# Varying a nanobody against a helix and strand of TK0644

The site on TK0644, an uncharacterized protein from Thermococcus kodakarensis, posed a mixed chemical problem. A helix bearing both isoleucines and glutamates lay beside a strand with backbone groups available for hydrogen bonding. A binder had to meet nonpolar and polar surfaces at once, compensating for the water it stripped from charged and polar atoms.

Target sequence: MESEGRRVVHIGLPELTEEQIIEVGELAQRVVIKHVFDALNRSDVKDIEVTTRINRGETLDLELEVYLEVPVFVKVDVERLIDEAVEKAYAAVEKKLREIANEGQDKA

Starting nanobody: DVQLVESGGGLVQPGGSLRLSCAASGFILSSFSMGWFRQAPGKEREFIGSIQKNGNIFFYAVSEKGRFTISRDNSKNTLYLQMNSLRPEDTAVYYCAARSNFRYFSEDSYWGQGTLVTVSS

Modelled complex:
């Protein structure tokens, strides 16, 4: 059983370094992976792919795609699990971005 | 003993495609997070994207989603960057890098020598 989730988040305005952009993207991935493996044993996961894209324009756009495959005998709502993982990841990224923005204001 | 060698660069017309290769020796590529970077003349080095050491976790930071695809062939110990719909602003020296931890790619990472991509009509 396969499911995929996608959400675009527009959070205006901190100016990020490339290093901070990488950190934000990696945070999102860690949160997704942690949520999935908090809910499932590693032996219950046949395959997982997480793709994160960060597009920089007038705003920072974060896109998450999650592919999760479990054996048919594993009783889990895959779509709900992915939705929860993605929501947690966006919340963590939003918090991180606000922390970065506050640090920049303190220096100014 | 660790070595990364990029190849596949060259001159290409706008709208064209190239596949870059990064051959690794002295380590098992799948034990590292691997990334692609580029540096245009007179500009800072730019992160393109990475593949985590698990092989199924991808991060892309270049704004042109879907044009660039990172892949890995563990049997050849080689990382790839497929670049489609190339534009003049993609002209740069392209580098691959390897890191063993989950922090940033840095001067302590392993870096290749680079391969030049020129997109010009």
């Amino acid at each position: 059983m396969e499911s995929e989730g996608r959400r675009v988040v527009h959070i205006g305005l901190p100016e990020l370094t490339e290093e901070q952009i990488i950190e934000v993207g990696e945070l999102a991935q860690r949160v997704v992976i942690k949520h999935v493996f908090d809910a499932l044993n590693r032996s219950d996961v046949k395959d997982i792919e997480v793709t994160t894209r960060i597009n920089r324009g007038e705003t920072l756009d974060l896109e998450l795609e999650v592919y999760l495959e479990v054996p048919v005998f594993v009783k889990v709502d895959v779509e709900r699990l992915i939705d929860e993982a993605v929501e947690k990841a966006y919340a963590a990224v939003e918090k991180k971005l606000r922390e970065i923005a506050n640090e920049g204001q303190d220096k100014a | 003993d660790v070595q990364l060698v990029e190849s596949g660069g060259g001159l290409v017309q706008p709208g064209g495609s190239l596949r870059l290769s990064c051959a690794a020796s002295g380590f098992i590529l799948s034990s590292f997070s691997m990334g692609w970077f580029r540096q245009a003349p007179g500009k800072e080095r730019e992160f393109i994207g990475s593949i985590q050491k698990n092989g199924n976790i991808f991060f892309y930071a270049v704004s042109e989603k879907g044009r660039f695809t990172i892949s890995r062939d563990n049997s050849k110990n080689t990382l790839y960057l497929q670049m489609n719909s190339l534009r003049p602003e993609d002209t740069a020296v392209y580098y691959c890098a390897a890191r063993s931890n989950f922090r940033y790619f840095s001067e302590d990472s392993y870096w290749g020598q680079g391969t030049l991509v020129t997109v010009s009509s």

All structures and shifts in affinity described here were computed, and none was checked by experiment. Residues are numbered sequentially along each chain, not by an antibody scheme.

In the starting model, binder Asn56, Phe58 and Tyr60 paired backbone to backbone with target Val50, Thr52 and Ile54. Binder Phe59 lay between the helix and strand, and binder Arg99 formed a salt bridge with target Glu26. Each variant was built from the running best and compared with it.

## Leu29→Ile and Gln52→Ala

Leu29→Ile in CDR1 and Gln52→Ala in CDR2 left predicted affinity about the same, and neither was kept. Binder position 29 had no lasting target contact with either side chain. Gln52 had only grazed target Glu26 and Gln29, so shortening it probably sacrificed little.

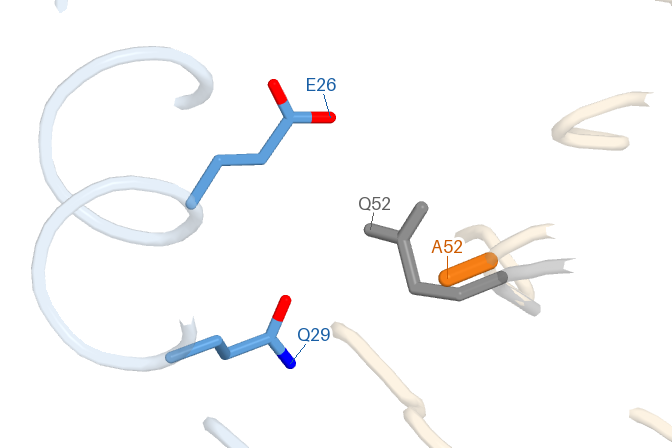
Gln52→Ala is shown with the old side chain in gray, the new one in orange, and target Glu26 and Gln29 in blue. Here and below, any dashes link polar atoms that lie close in one sampled model; the text counts only contacts that most of the models share.

## Asn56→Trp and Tyr104→Glu

With Asn56→Trp in CDR2 and Tyr104→Glu in CDR3, predicted affinity decreased sharply, and the variant was discarded. Asn56 had hydrogen-bonded to target Asp47 and Val50, while Tyr104 had brushed target Glu19. The new complex could not be modelled reliably, so crowding by tryptophan and repulsion between glutamates remained only possible explanations.

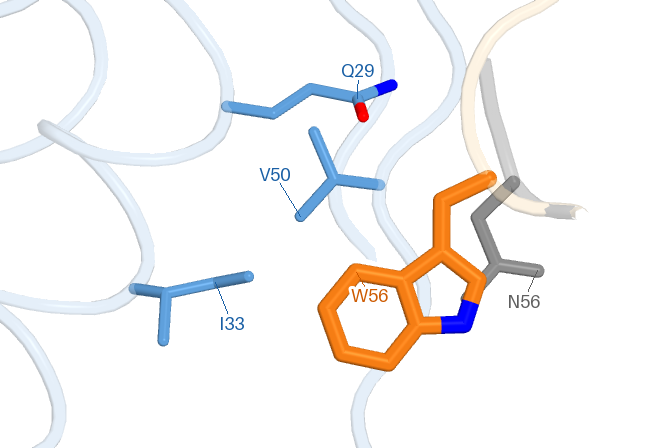
Asn56→Trp is shown with target Gln29, Ile33 and Val50, the old binder superimposed on the new pose.

## Ile57→Leu and Tyr104→Trp

Ile57→Leu in CDR2 and Tyr104→Trp produced a large increase in predicted affinity, and this variant became the running best. Leu57 retained contact with target Ile33 and exchanged target Gln29 for Val50. Trp104 settled against target Ile22, and binder Arg103 gained a salt bridge to target Glu19. Covering an isoleucine with the broad indole ring plausibly helped, although the two replacements were not tested separately.

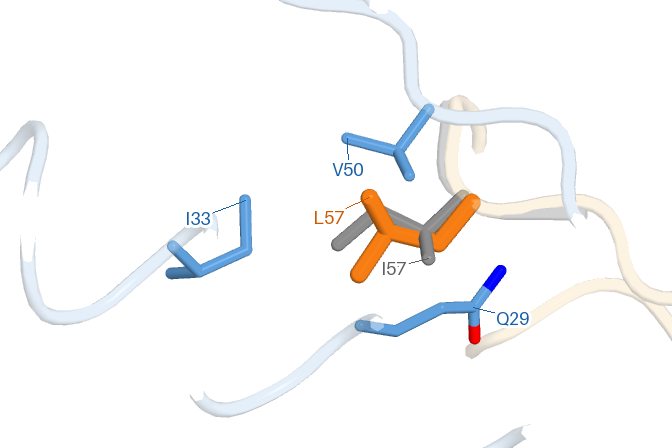
Ile57→Leu is shown beside target Gln29, Ile33 and Val50.

## Phe59→Asn and Trp104→Lys

Phe59→Asn in CDR2 and Trp104→Lys decreased predicted affinity and were dropped. Phe59 had touched target Ile21, Ile22, Gly25, Glu26, Thr52 and Ile54. Asparagine still met Gly25 and hydrogen-bonded to Thr52 and the Ile22 backbone. At binder position 104, lysine traded packing against target Ile22 for salt bridges with Glu19 and Glu23. The new polar bonds apparently did not repay the lost nonpolar contact.

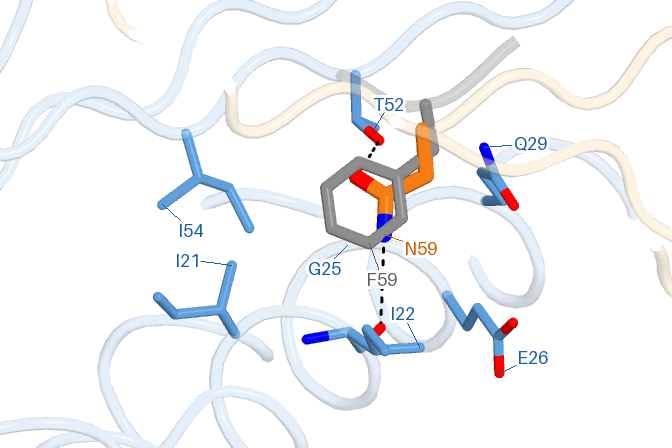
Phe59→Asn is shown among target Ile21, Ile22, Gly25, Glu26, Gln29, Thr52 and Ile54.

## Phe59→Ser and Arg99→Tyr

After Phe59→Ser and the CDR3 replacement Arg99→Tyr, predicted affinity decreased greatly, so the running best stood. Serine offered a hydrogen bond to target Gln29 in place of the ring's extensive packing. Tyr99 still reached target Glu26, but a hydrogen bond replaced the salt bridge. Either loss could have contributed.

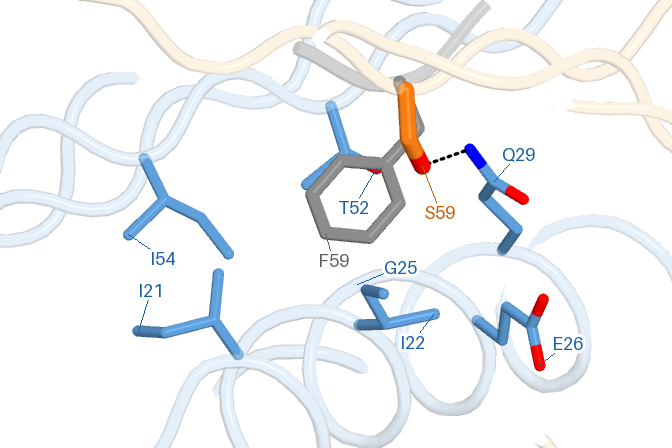
Phe59→Ser is shown with target Ile21, Ile22, Gly25, Glu26, Gln29, Thr52 and Ile54.

## Leu57→Asn and Arg99→His

Combining Leu57→Asn with Arg99→His decreased predicted affinity, and neither was retained. Asn57 hydrogen-bonded to the backbone of target Val50 but gave up leucine's packing against Ile33 and Val50, and binder Asn56 lost its backbone pairing. Histidine, shorter than arginine and usually neutral, made no persistent target contact. Both a nonpolar contact and a charge pair had gone, leaving the cause ambiguous.

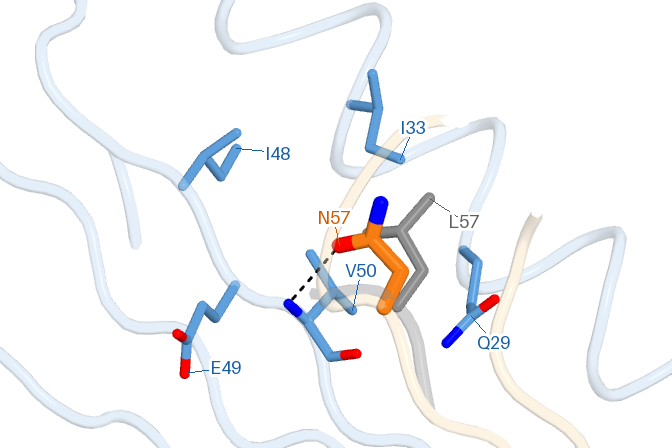
Leu57→Asn is shown near target Gln29, Ile33, Ile48, Glu49 and Val50.

## Ile28→Thr and Phe58→Tyr

Ile28→Thr in CDR1 and Phe58→Tyr in CDR2 made no appreciable difference to predicted affinity and were not carried forward. Binder position 28 stayed out of the interface. Tyr58 reproduced phenylalanine's packing against target Glu49 and Thr51 and its backbone hydrogen bonds, suggesting that the hydroxyl added little. The salt bridge from binder Arg103 to target Glu19 disappeared without evident cost.

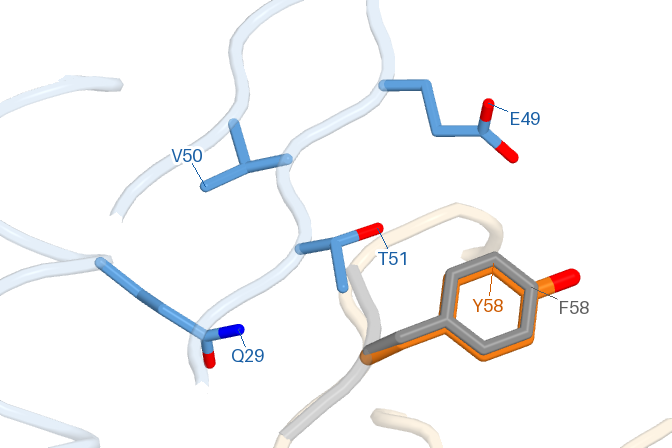
Phe58→Tyr is shown alongside target Gln29, Glu49, Val50 and Thr51.

## Asn56→Leu and Trp104→Asn

The variant carrying Asn56→Leu and Trp104→Asn showed a steep decrease in predicted affinity and was set aside. No trustworthy binding pose emerged, so new contacts could not explain the result. Chemically, leucine could not supply asparagine's side-chain hydrogen bonding near target Asp47, and Asn104 had little nonpolar surface to offer target Ile22.

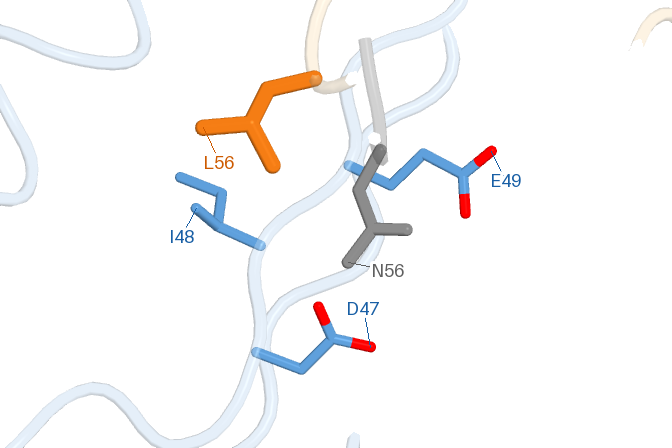
Asn56→Leu is shown with target Asp47, Ile48 and Glu49.

## Phe58→Met and Phe59→Ser

When Phe58→Met accompanied Phe59→Ser, predicted affinity decreased, and both were rejected. Met58 preserved the backbone hydrogen bonds but lost packing against target Glu49 and Thr51. Ser59 hydrogen-bonded to target Gln29 and Thr52 instead of covering the isoleucines. Strand pairing alone seemed unable to make up for removing the adjacent rings.

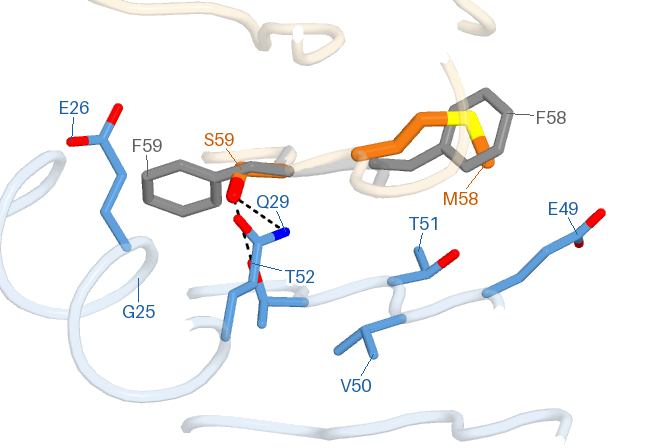
Phe58→Met and Phe59→Ser are shown with target Gly25, Glu26, Gln29 and Glu49 through Thr52.

## Gln52→Tyr and Phe105→Asn

Gln52→Tyr, together with Phe105→Asn in CDR3, decreased predicted affinity, leaving the running best unchanged. Tyr52 only skimmed target Arg30, while Asn105 turned a marginal contact with target Glu19 into a hydrogen bond. Elsewhere, binder Phe58 lost contact with target Glu49, binder Phe59 with target Ile21, and binder Glu46 with target Arg56. These peripheral replacements may have shifted the central interface.

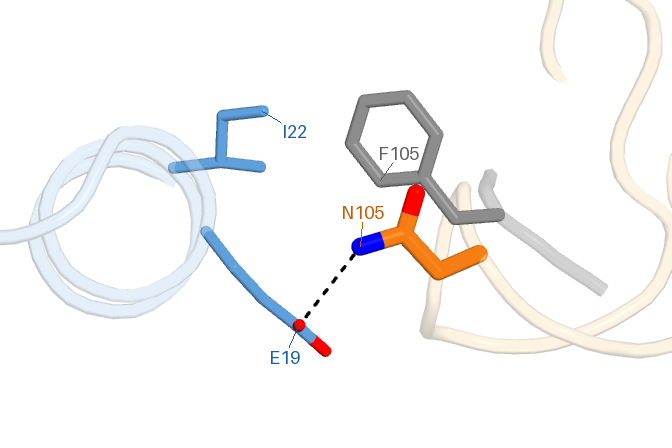
Phe105→Asn is shown near target Glu19 and Ile22.

## Phe58→Tyr and Trp104→Tyr

Phe58→Tyr and Trp104→Tyr brought a large decrease in predicted affinity and were not kept. Tyr58 held its backbone bonds but lost contact with target Glu49, and Tyr104 rested against target Glu19 instead of Ile22. Because Tyr58 had been tolerated earlier, losing tryptophan was the likelier cause: a smaller, more polar ring apparently could not do the same job.

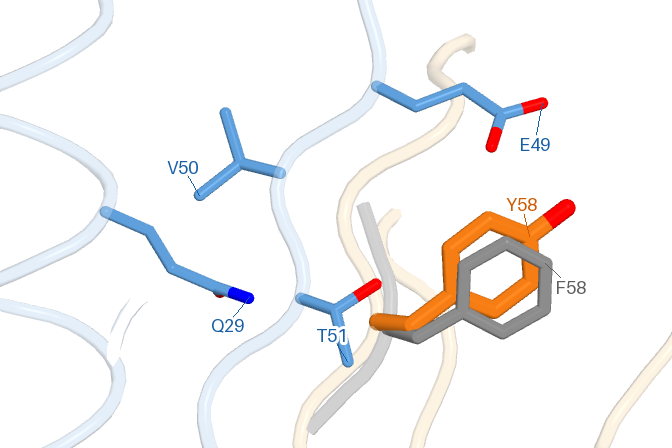
Phe58→Tyr is shown beside target Gln29, Glu49, Val50 and Thr51.

## Gln52→Phe and Phe58→Tyr

With Gln52→Phe and Phe58→Tyr, predicted affinity held roughly level, and the running best was retained. Phe52 found no stable target contact where glutamine had made only faint ones. Tyr58 matched all of phenylalanine's contacts, again suggesting that the two rings were nearly interchangeable there.

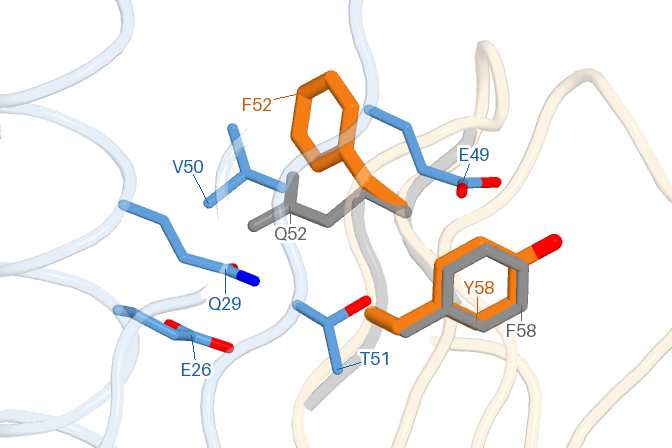
Gln52→Phe and Phe58→Tyr are shown with target Glu26, Gln29, Glu49, Val50 and Thr51.

## Phe58→Tyr and Arg103→Gly

Phe58→Tyr and the CDR3 replacement Arg103→Gly increased predicted affinity slightly, and both entered the running best. Tyr58 kept its backbone bonds and its packing against target Thr51, though not Glu49. Glycine gave up the salt bridge to target Glu19. These contact losses did not explain the gain, although glycine might have eased the loop's conformation.

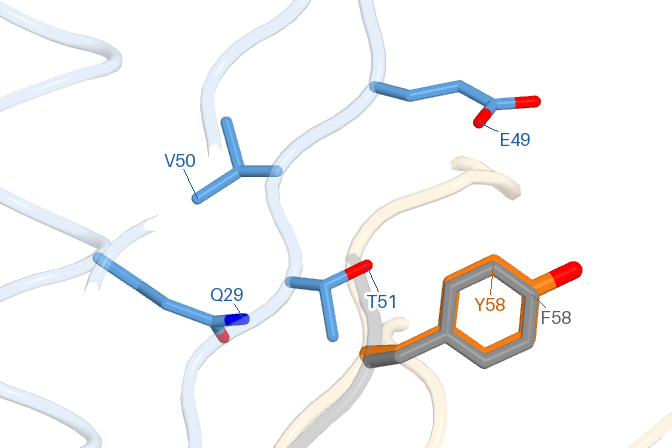
Phe58→Tyr is shown with target Gln29, Glu49, Val50 and Thr51.

## Leu57→Ile and Ser106→Gly

With Leu57→Ile and, in CDR3, Ser106→Gly, predicted affinity increased, and both replacements were adopted. The restored isoleucine lay against target Gln29 and Val50, whereas leucine had met Ile33 and Val50. Binder position 106 made no steady contact before or after, so any effect there was presumably indirect. The contacts did not reveal which replacement mattered.

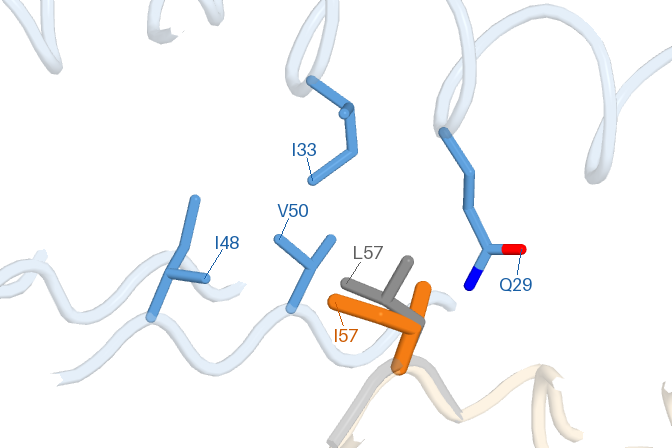
Leu57→Ile is shown among target Gln29, Ile33, Ile48 and Val50.

## Phe58→Tyr, Arg103→Gly, Tyr104→Trp and Ser106→Gly together

The best design overall was: DVQLVESGGGLVQPGGSLRLSCAASGFILSSFSMGWFRQAPGKEREFIGSIQKNGNIYFYAVSEKGRFTISRDNSKNTLYLQMNSLRPEDTAVYYCAARSNFGWFGEDSYWGQGTLVTVSS

It carried these four replacements relative to the start, with binder position 57 back at isoleucine. Its predicted affinity had increased greatly, and its interface was modelled with confidence. Binder Trp104 now both covered target Ile22 and hydrogen-bonded to target Glu26.

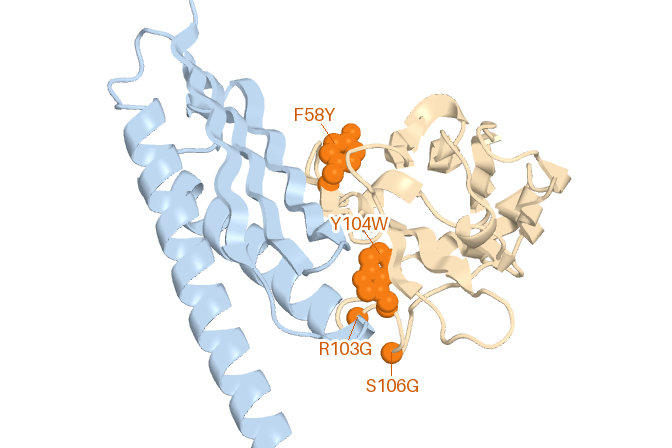
The whole final complex is shown with the target in pale blue, the binder in pale orange, and side chains differing from the start as orange spheres.

## What this target wanted from a binder

The predictions favored a binder whose residues 56, 58 and 60 paired with the target strand while large rings covered the helix: phenylalanine at 59 and tryptophan at 104. They accepted phenylalanine or tyrosine at binder position 58 and isoleucine or leucine at 57. The leading designs also kept binder Asn56 beside the strand and Arg99 opposite target Glu26. Glycines at binder positions 103 and 106 accompanied gains, whereas the conservative replacements at 28 and 29 appeared to matter little.

The predictions disfavored variants with small polar residues at binder positions 57 or 59, bulky nonpolar ones at 56, or substitutes for Arg99 or Trp104. Because replacements came in pairs, these assignments remained inferences. The most consistent pattern was that extra hydrogen bonds and salt bridges did not restore predicted affinity once nonpolar packing had been lost.